Recognizing an arginine-rich site on a DUF1508 domain-containing protein

A surface made of exposed strand edges and many arginines poses a double chemical problem. Its backbone offers hydrogen bonds only to a partner in the right register, and its long, charged side chains must give up water to meet that partner. The DUF1508 domain-containing protein from Jiangella presents such a site, here to a minibinder of 66 residues. All structures are computed, and every gain, loss or lack of effect is likewise an estimate from calculation, not a measurement.

The target sequence: MVRSARFIFLALHDPDRSRSPSWGRNAEPDPARRAGSPAVCFAWLLASPNNRELGRSFRVWDSYAAGRSDVGILQQGVEQLETSMATDTATGMWTWRVTLGDRPVARSGRMYHRERECRYSLRTFLAAVPGAQLVEGVRQVEGRGRHDRQSSVGSL

The starting binder: QEPINFNTIYELDLEDVDATALMIPDEETGTANFSFDQGDKDLTVPITENTTYEDLEKVMEAFGKQ

Predicted starting complex, target first:
């Protein structure tokens, strides 16, 4: 059976720690999120039928339901999405993001050496959004292979 | 030493190659898909109930050095 692309919903335990470093380092909190929020945050990724990452949520959320709502907003607004691509200042490599009005909704989870590669990645993500299924439930994300605070940081 | 959890997505920080990979186990196909955070590098490897995180980390570090 051919599977469609799928939105997979994620639980990120303590996103400031290395167990989920990609989301913990670059994820933006929901503006409505309050200080002292729980240690668990929720996000999503869009996976190809072969479970290759196509893109990920721009933000993390305080609940599974909020993350699921974010996908609904993305799918309903697909014809009004705006896109941008830029180089990442740390690496000089290309990244993309997607906005709906003033709301950032998605970003690339990967960086690309060439603009054309980044553009193809973005187009692949957008083409997959309308038909993608939302997977029921939440998967855990764990970081491995690393100490979770890489920089004890030199001088302050 | 412990087998991987098929319900967990792993983010592998591959220090030797200064890269991060996202690993998504897929019980339906008996594989794990790795997406590196730089470029368009992807790898699919077979897995079983006996596959450990350490087994996969070694494969990914070797692949990332290419």
């Amino acid at each position: 059976m051919v599977r469609s692309a799928r939105f997979i919903f994620l639980a990120l335990h303590d996103p400031d720690r290395s167990r989920s470093p990609s989301w913990g380092r670059n994820a933006e909190p929901d503006p409505a999120r309050r200080a002292g929020s729980p240690a668990v945050c929720f996000a999503w990724l869009l996976a190809s039928p072969n479970n290759r990452e196509l893109g990920r949520s721009f933000r993390v959320w305080d609940s599974y339901a909020a993350g699921r709502s974010d996908v609904g907003i993305l799918q309903q607004g697909v014809e009004q999405l705006e896109t941008s691509m830029a180089t990442d200042t740390a690496t000089g490599m290309w990244t993309w993001r997607v906005t709906l009005g003033d709301r950032p909704v998605a970003r690339s989870g990967r960086m690309y050496h060439r603009e054309r590669e980044c553009r193809y990645s973005l187009r692949t993500f957008l083409a997959a959004v309308p038909g993608a299924q939302l997977v029921e439930g939440v998967r855990q994300v764990e970081g491995r292979g690393r100490h979770d605070r890489q920089s004890s940081v030199g001088s302050l | 030493q412990e087998p991987i959890n098929f319900n967990t997505i792993y983010e592998l920080d591959l220090e030797d190659v200064d890269a991060t990979a996202l690993m998504i186990p897929d019980e339906e196909t008996g594989t794990a898909n790795f997406s590196f955070d730089q470029g368009d590098k992807d790898l699919t490897v077979p897995i079983t109930e006996n596959t450990t995180y350490e087994d996969l980390e070694k494969v990914m570090e070797a692949f990332g050095k290419q």

The binder's first strand pairs with target residues Gln140 to Arg144, its second strand lies by target Asn51, and a loop follows the backbone of target Met111. Each mutant is made from the best design so far, the incumbent, and compared with it.

With leucine in place of the binder's Ile24, the modelled interaction gets stronger. Isoleucine, on the second strand, packs against target Leu45 and Asn51. Leucine keeps the Leu45 contact and hydrogen-bonds to Asn51 through its backbone, although binder Asp26 loses its own hydrogen bond there. Moving the branch away from the main chain may let the strand settle better. This mutant becomes the incumbent.

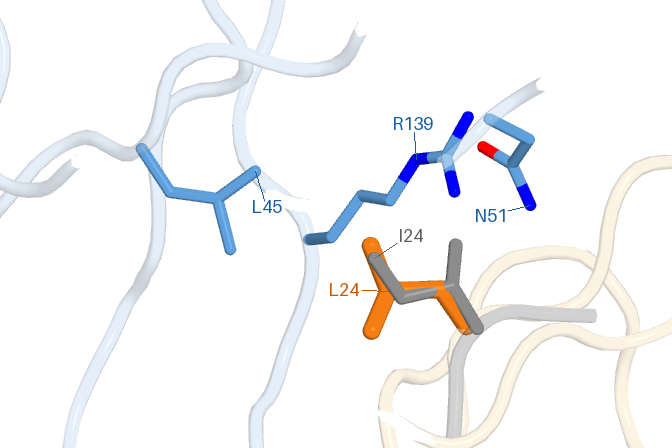
Leucine in place of Ile24 near target Leu45, Asn51 and Arg139, with the old side chain gray, the new one orange and target residues blue. Dashes in these pictures mark polar contacts in a single prediction; the description keeps to bonds found in a majority of the models.

Glycine in place of Glu11 makes the modelled interaction much weaker. The glutamate hydrogen-bonds to target Ser22 while its backbone pairs with target Glu142 and Arg144. The mutant cannot be placed on the target with confidence. Glycine removes the polar side chain and probably loosens the first strand as well.

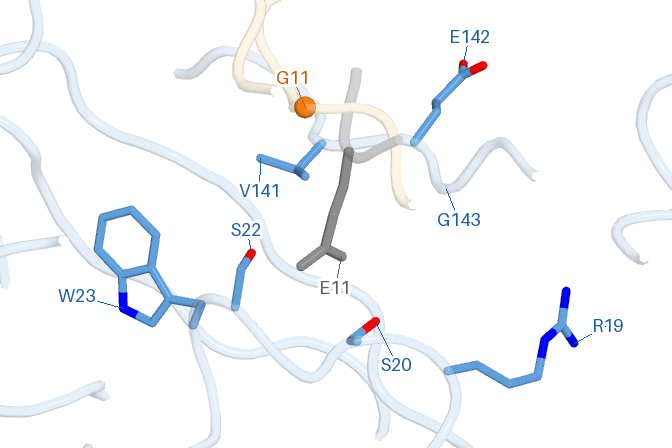
Glycine in place of Glu11, laid onto the incumbent's pose, near target Ser22, Trp23 and Glu142.

Isoleucine in place of Leu12, together with arginine in place of Glu57, leaves the modelled interaction about the same. On the first strand, leucine's packing against target Arg144 dwindles to a graze. In the helix, glutamate only brushes target Gly145, and arginine finds no lasting partner. Neither change is kept.

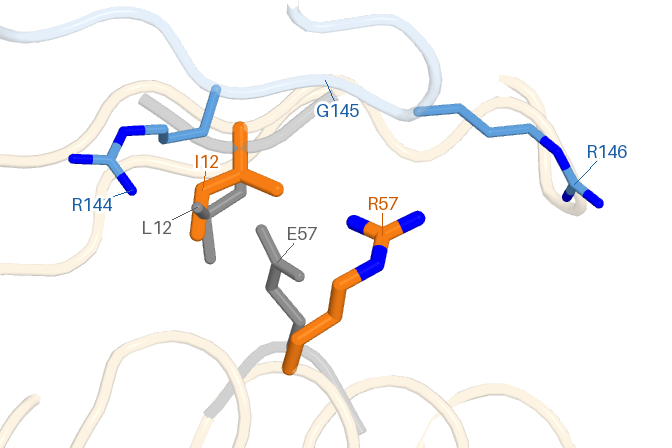
Isoleucine in place of Leu12 and arginine in place of Glu57, with target Arg144, Gly145 and Arg146.

When aspartate stands in place of Asn7, the modelled interaction weakens. Both residues, in the loop before the first strand, merely skim target Arg139 and Gln140. The added negative charge finds no salt bridge despite the nearby arginine, and the contacts do not explain the loss.

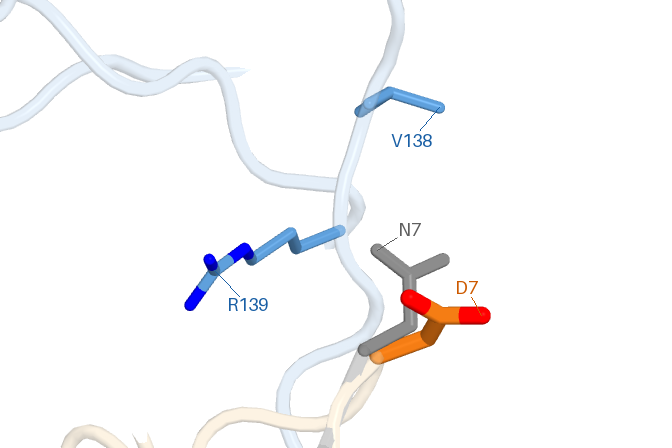
Aspartate in place of Asn7, beside target Val138 and Arg139.

Valine in place of Phe36 strengthens the modelled interaction. Neither side chain, on the third strand, does more than graze the target around Arg110. Elsewhere, binder Asn7 gains backbone pairing with target Gln140. The benefit is probably indirect, perhaps because a smaller, strand-favoring residue adjusts the binder's own sheet. The incumbent now includes Val36.

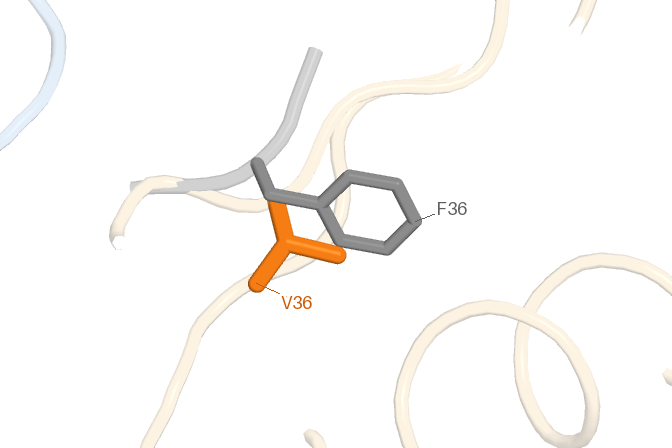
Valine in place of Phe36, with no target residue close enough to be drawn.

With proline in place of Glu15, the modelled interaction becomes far weaker. This loop glutamate only brushes target His147 in the incumbent, whereas proline packs against target Arg146. Meanwhile, binder Asp37 loses its backbone pairing with target Met111. Proline may restrict the loop in a way that shifts the binder, and it removes a charge suited to this basic region.

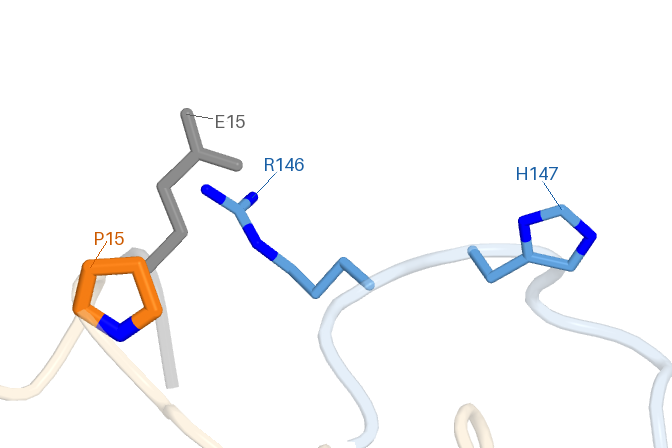
Proline in place of Glu15, near target Arg146 and His147.

Lysine in place of Asp40 sharply weakens the modelled interaction. The loop aspartate packs against target Tyr112 and Glu117, despite sharing the latter's charge. Lysine still touches Glu117 and gains a backbone hydrogen bond to target Arg110, but forms no salt bridge and leaves Tyr112. A long, positive side chain may be unwelcome so near an arginine.

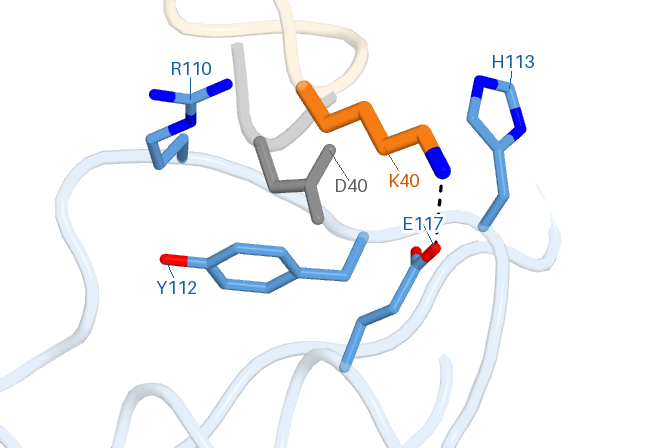
Lysine in place of Asp40, among target Arg110, Tyr112, His113 and Glu117.

For glutamate in place of Asp26, the modelled interaction is much weaker. Both acids, on the second strand, form a salt bridge with target Arg3 and pack against target Asn51. Farther off, binder Asp40 loses contact with target Tyr112. The local contacts do not explain so large a drop, though the extra methylene may preserve the bridge only by displacing the binder.

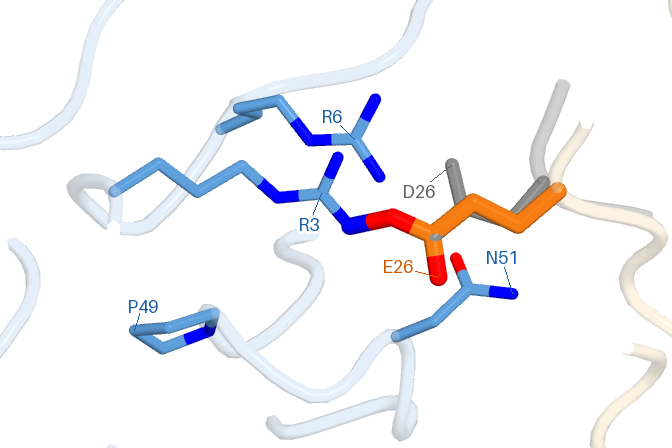
Glutamate in place of Asp26, near target Arg3, Arg6 and Asn51.

Tyrosine in place of Asp13, combined with isoleucine in place of Phe34, gives a stronger modelled interaction. In the incumbent, the aspartate hardly reaches target Arg144 and Arg146. Tyrosine pairs its backbone with Arg144, consistent with its greater liking for strands. Position 34, on the third strand, has no persistent target contact before or after. The credit cannot be divided, and both changes pass into the incumbent.

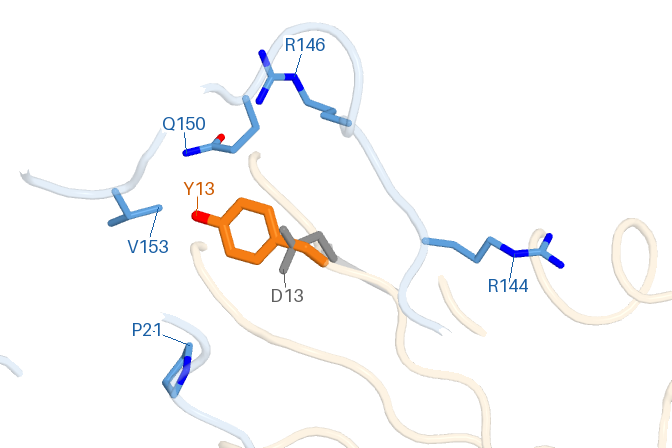
Tyrosine in place of Asp13, with target Pro21, Arg144 and Arg146 among the residues drawn.

Valine in place of Phe6 and alanine in place of Asp40 together make little difference to the modelled interaction. Either residue at loop position 6 just grazes target Arg139. Alanine retains the packing against target Tyr112 and Glu117 without the like-charge encounter. Unless the changes offset each other, position 40 needs no acid, and the trouble with lysine more likely lies in its length or positive charge. The incumbent stays.

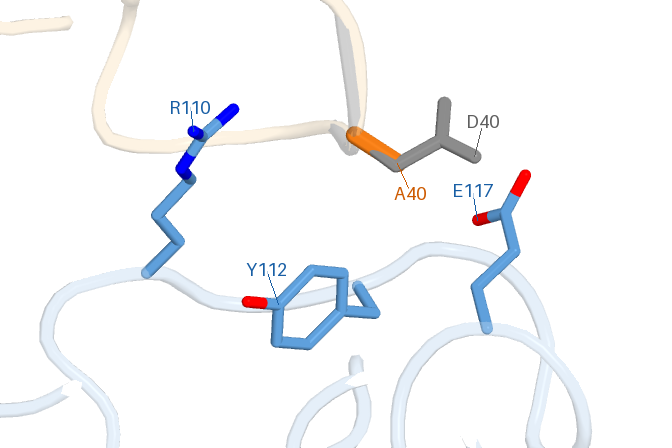
Alanine in place of Asp40, near target Arg110, Tyr112 and Glu117.

The modelled interaction weakens greatly with glutamine in place of Asp42. This loop aspartate forms salt bridges with target Arg52 and Arg110, whereas glutamine is left in faint contact with Arg52. A neutral amide apparently cannot replace a carboxylate shared between arginines.

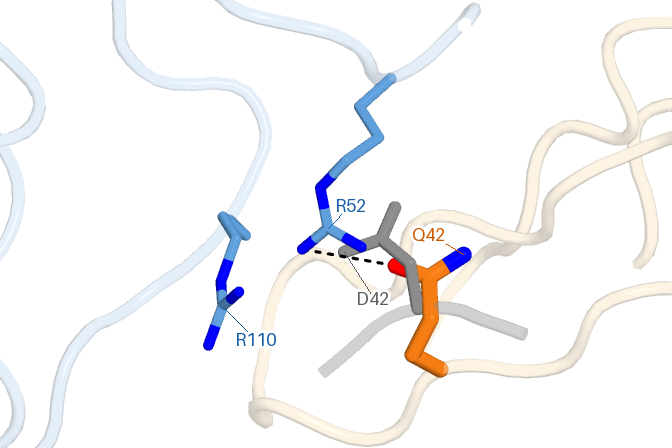
Glutamine in place of Asp42, with target Arg52 and Arg110.

Isoleucine in place of Val36 leaves the modelled interaction essentially unchanged. Each only skims target Arg110. Both are branched, strand-favoring residues, and the position seems to have room for the extra carbon. Valine is retained.

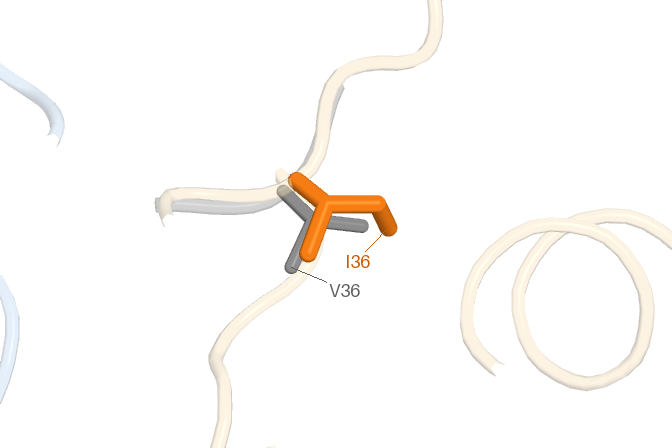
Isoleucine in place of Val36, with no target residue near enough to be drawn.

With arginine in place of Glu11, the modelled interaction is far weaker. In the present incumbent, glutamate hydrogen-bonds to target Ser22 and Trp23 and pairs its backbone with target Glu142 and Arg144. Arginine loses these bonds, packing against target Val141 and Glu142 as the binder adopts a different pose. Taken with glycine, this suggests a need for a side chain that accepts hydrogen bonds.

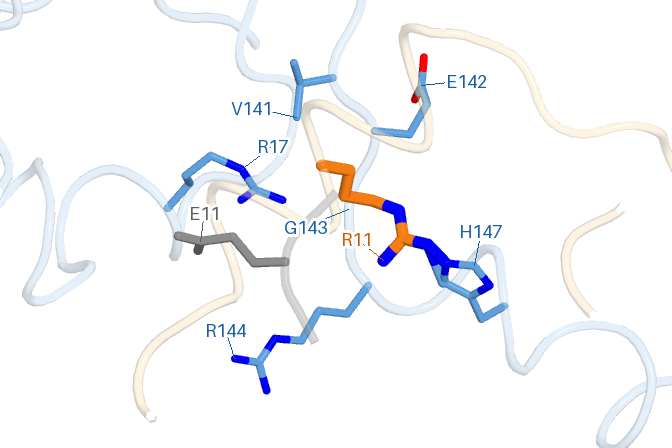
Arginine in place of Glu11, with the incumbent laid onto the mutant's pose, near target Val141, Glu142 and Arg144.

Phenylalanine in place of Tyr10 also weakens the modelled interaction greatly. Both rings pack against target Glu142 from the first strand, although binder Asn7 and Glu11 lose packing against target Arg139 and Val141, respectively. The hydroxyl has no evident hydrogen bond to the target, so the contacts leave its importance unexplained.

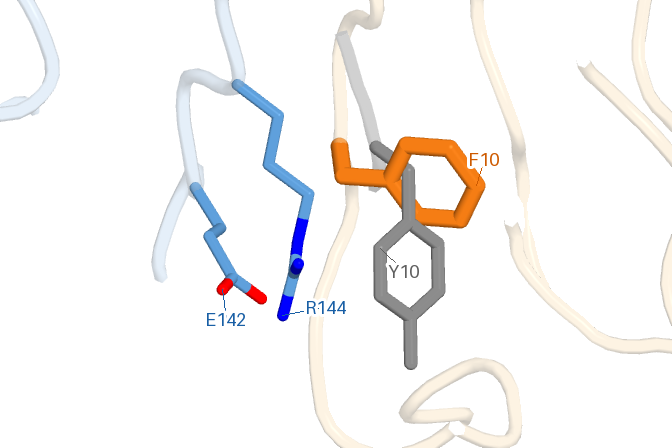
Phenylalanine in place of Tyr10, beside target Glu142 and Arg144.

Glutamine in place of Asp26 yields a much weaker modelled interaction. Aspartate bridges to target Arg3 and rests against target Asn51, but the glutamine mutant has no reliable bound arrangement. Since glutamate also fares poorly, charge alone seems insufficient, and the position probably needs aspartate's short reach.

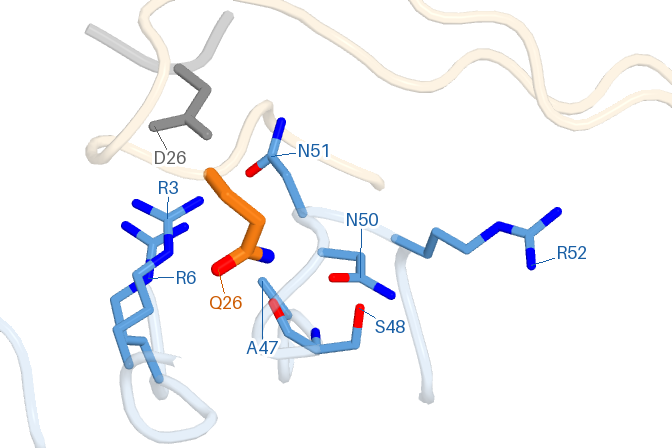
Glutamine in place of Asp26, laid onto the incumbent's pose, near target Arg3, Asn51 and Arg52.

When histidine stands in place of Pro25, the modelled interaction gets weaker. Both residues hydrogen-bond to target Arg139 through the backbone of the second strand, while binder Glu2 loses its salt bridge to target Arg144. Proline may help by holding the local backbone in shape, and it is kept.

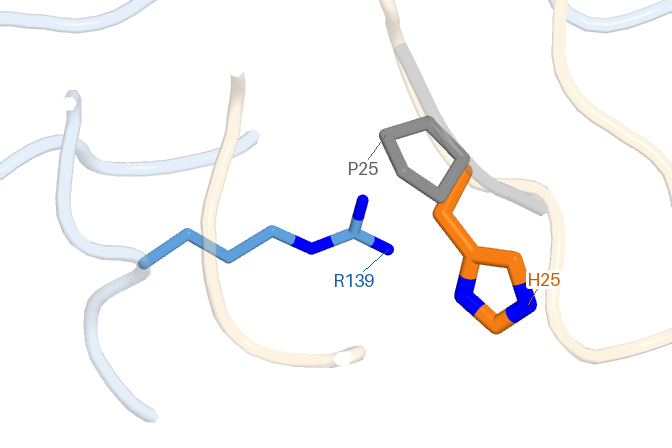
Histidine in place of Pro25, beside target Arg139.

The best design overall carries Tyr13, Leu24, Ile34 and Val36. Its modelled interaction is far stronger than that of the starting binder, and its interface is predicted with confidence.

The final sequence: QEPINFNTIYELYLEDVDATALMLPDEETGTANISVDQGDKDLTVPITENTTYEDLEKVMEAFGKQ

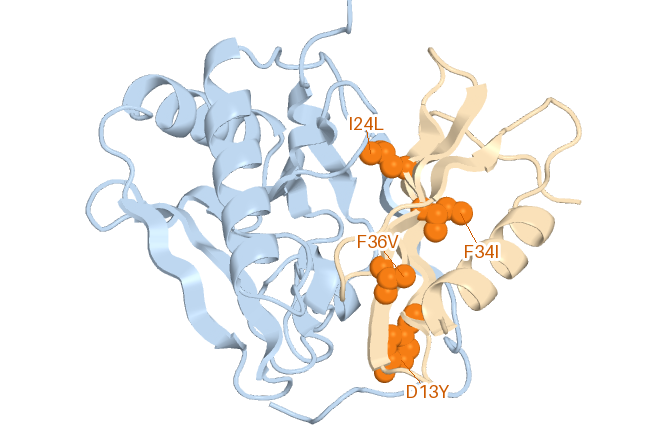
The final complex, with the target pale blue, the binder pale orange and the side chains that differ from the start as orange spheres.

Against this target, the predictions favor a binder whose backbone pairs with target Gln140, Glu142 and Arg144 through positions 7, 9, 11 and 13, and with target Met111 through positions 37 and 39. Precisely placed acids support this framework: binder Glu11 at target Ser22 and Trp23, binder Asp26 at target Arg3, and binder Asp42 between target Arg52 and Arg110. The predictions also favor the binder's Asn7, Tyr10, Glu15, Leu24 and Pro25 over the alternatives tried, a branched aliphatic residue at 36, a short side chain at 40, and Tyr13 with Ile34 as a pair. They argue against removing, lengthening or neutralizing the anchoring acids, against proline at 15, and against long positive side chains at 11 or 40, even where a target glutamate lies close by.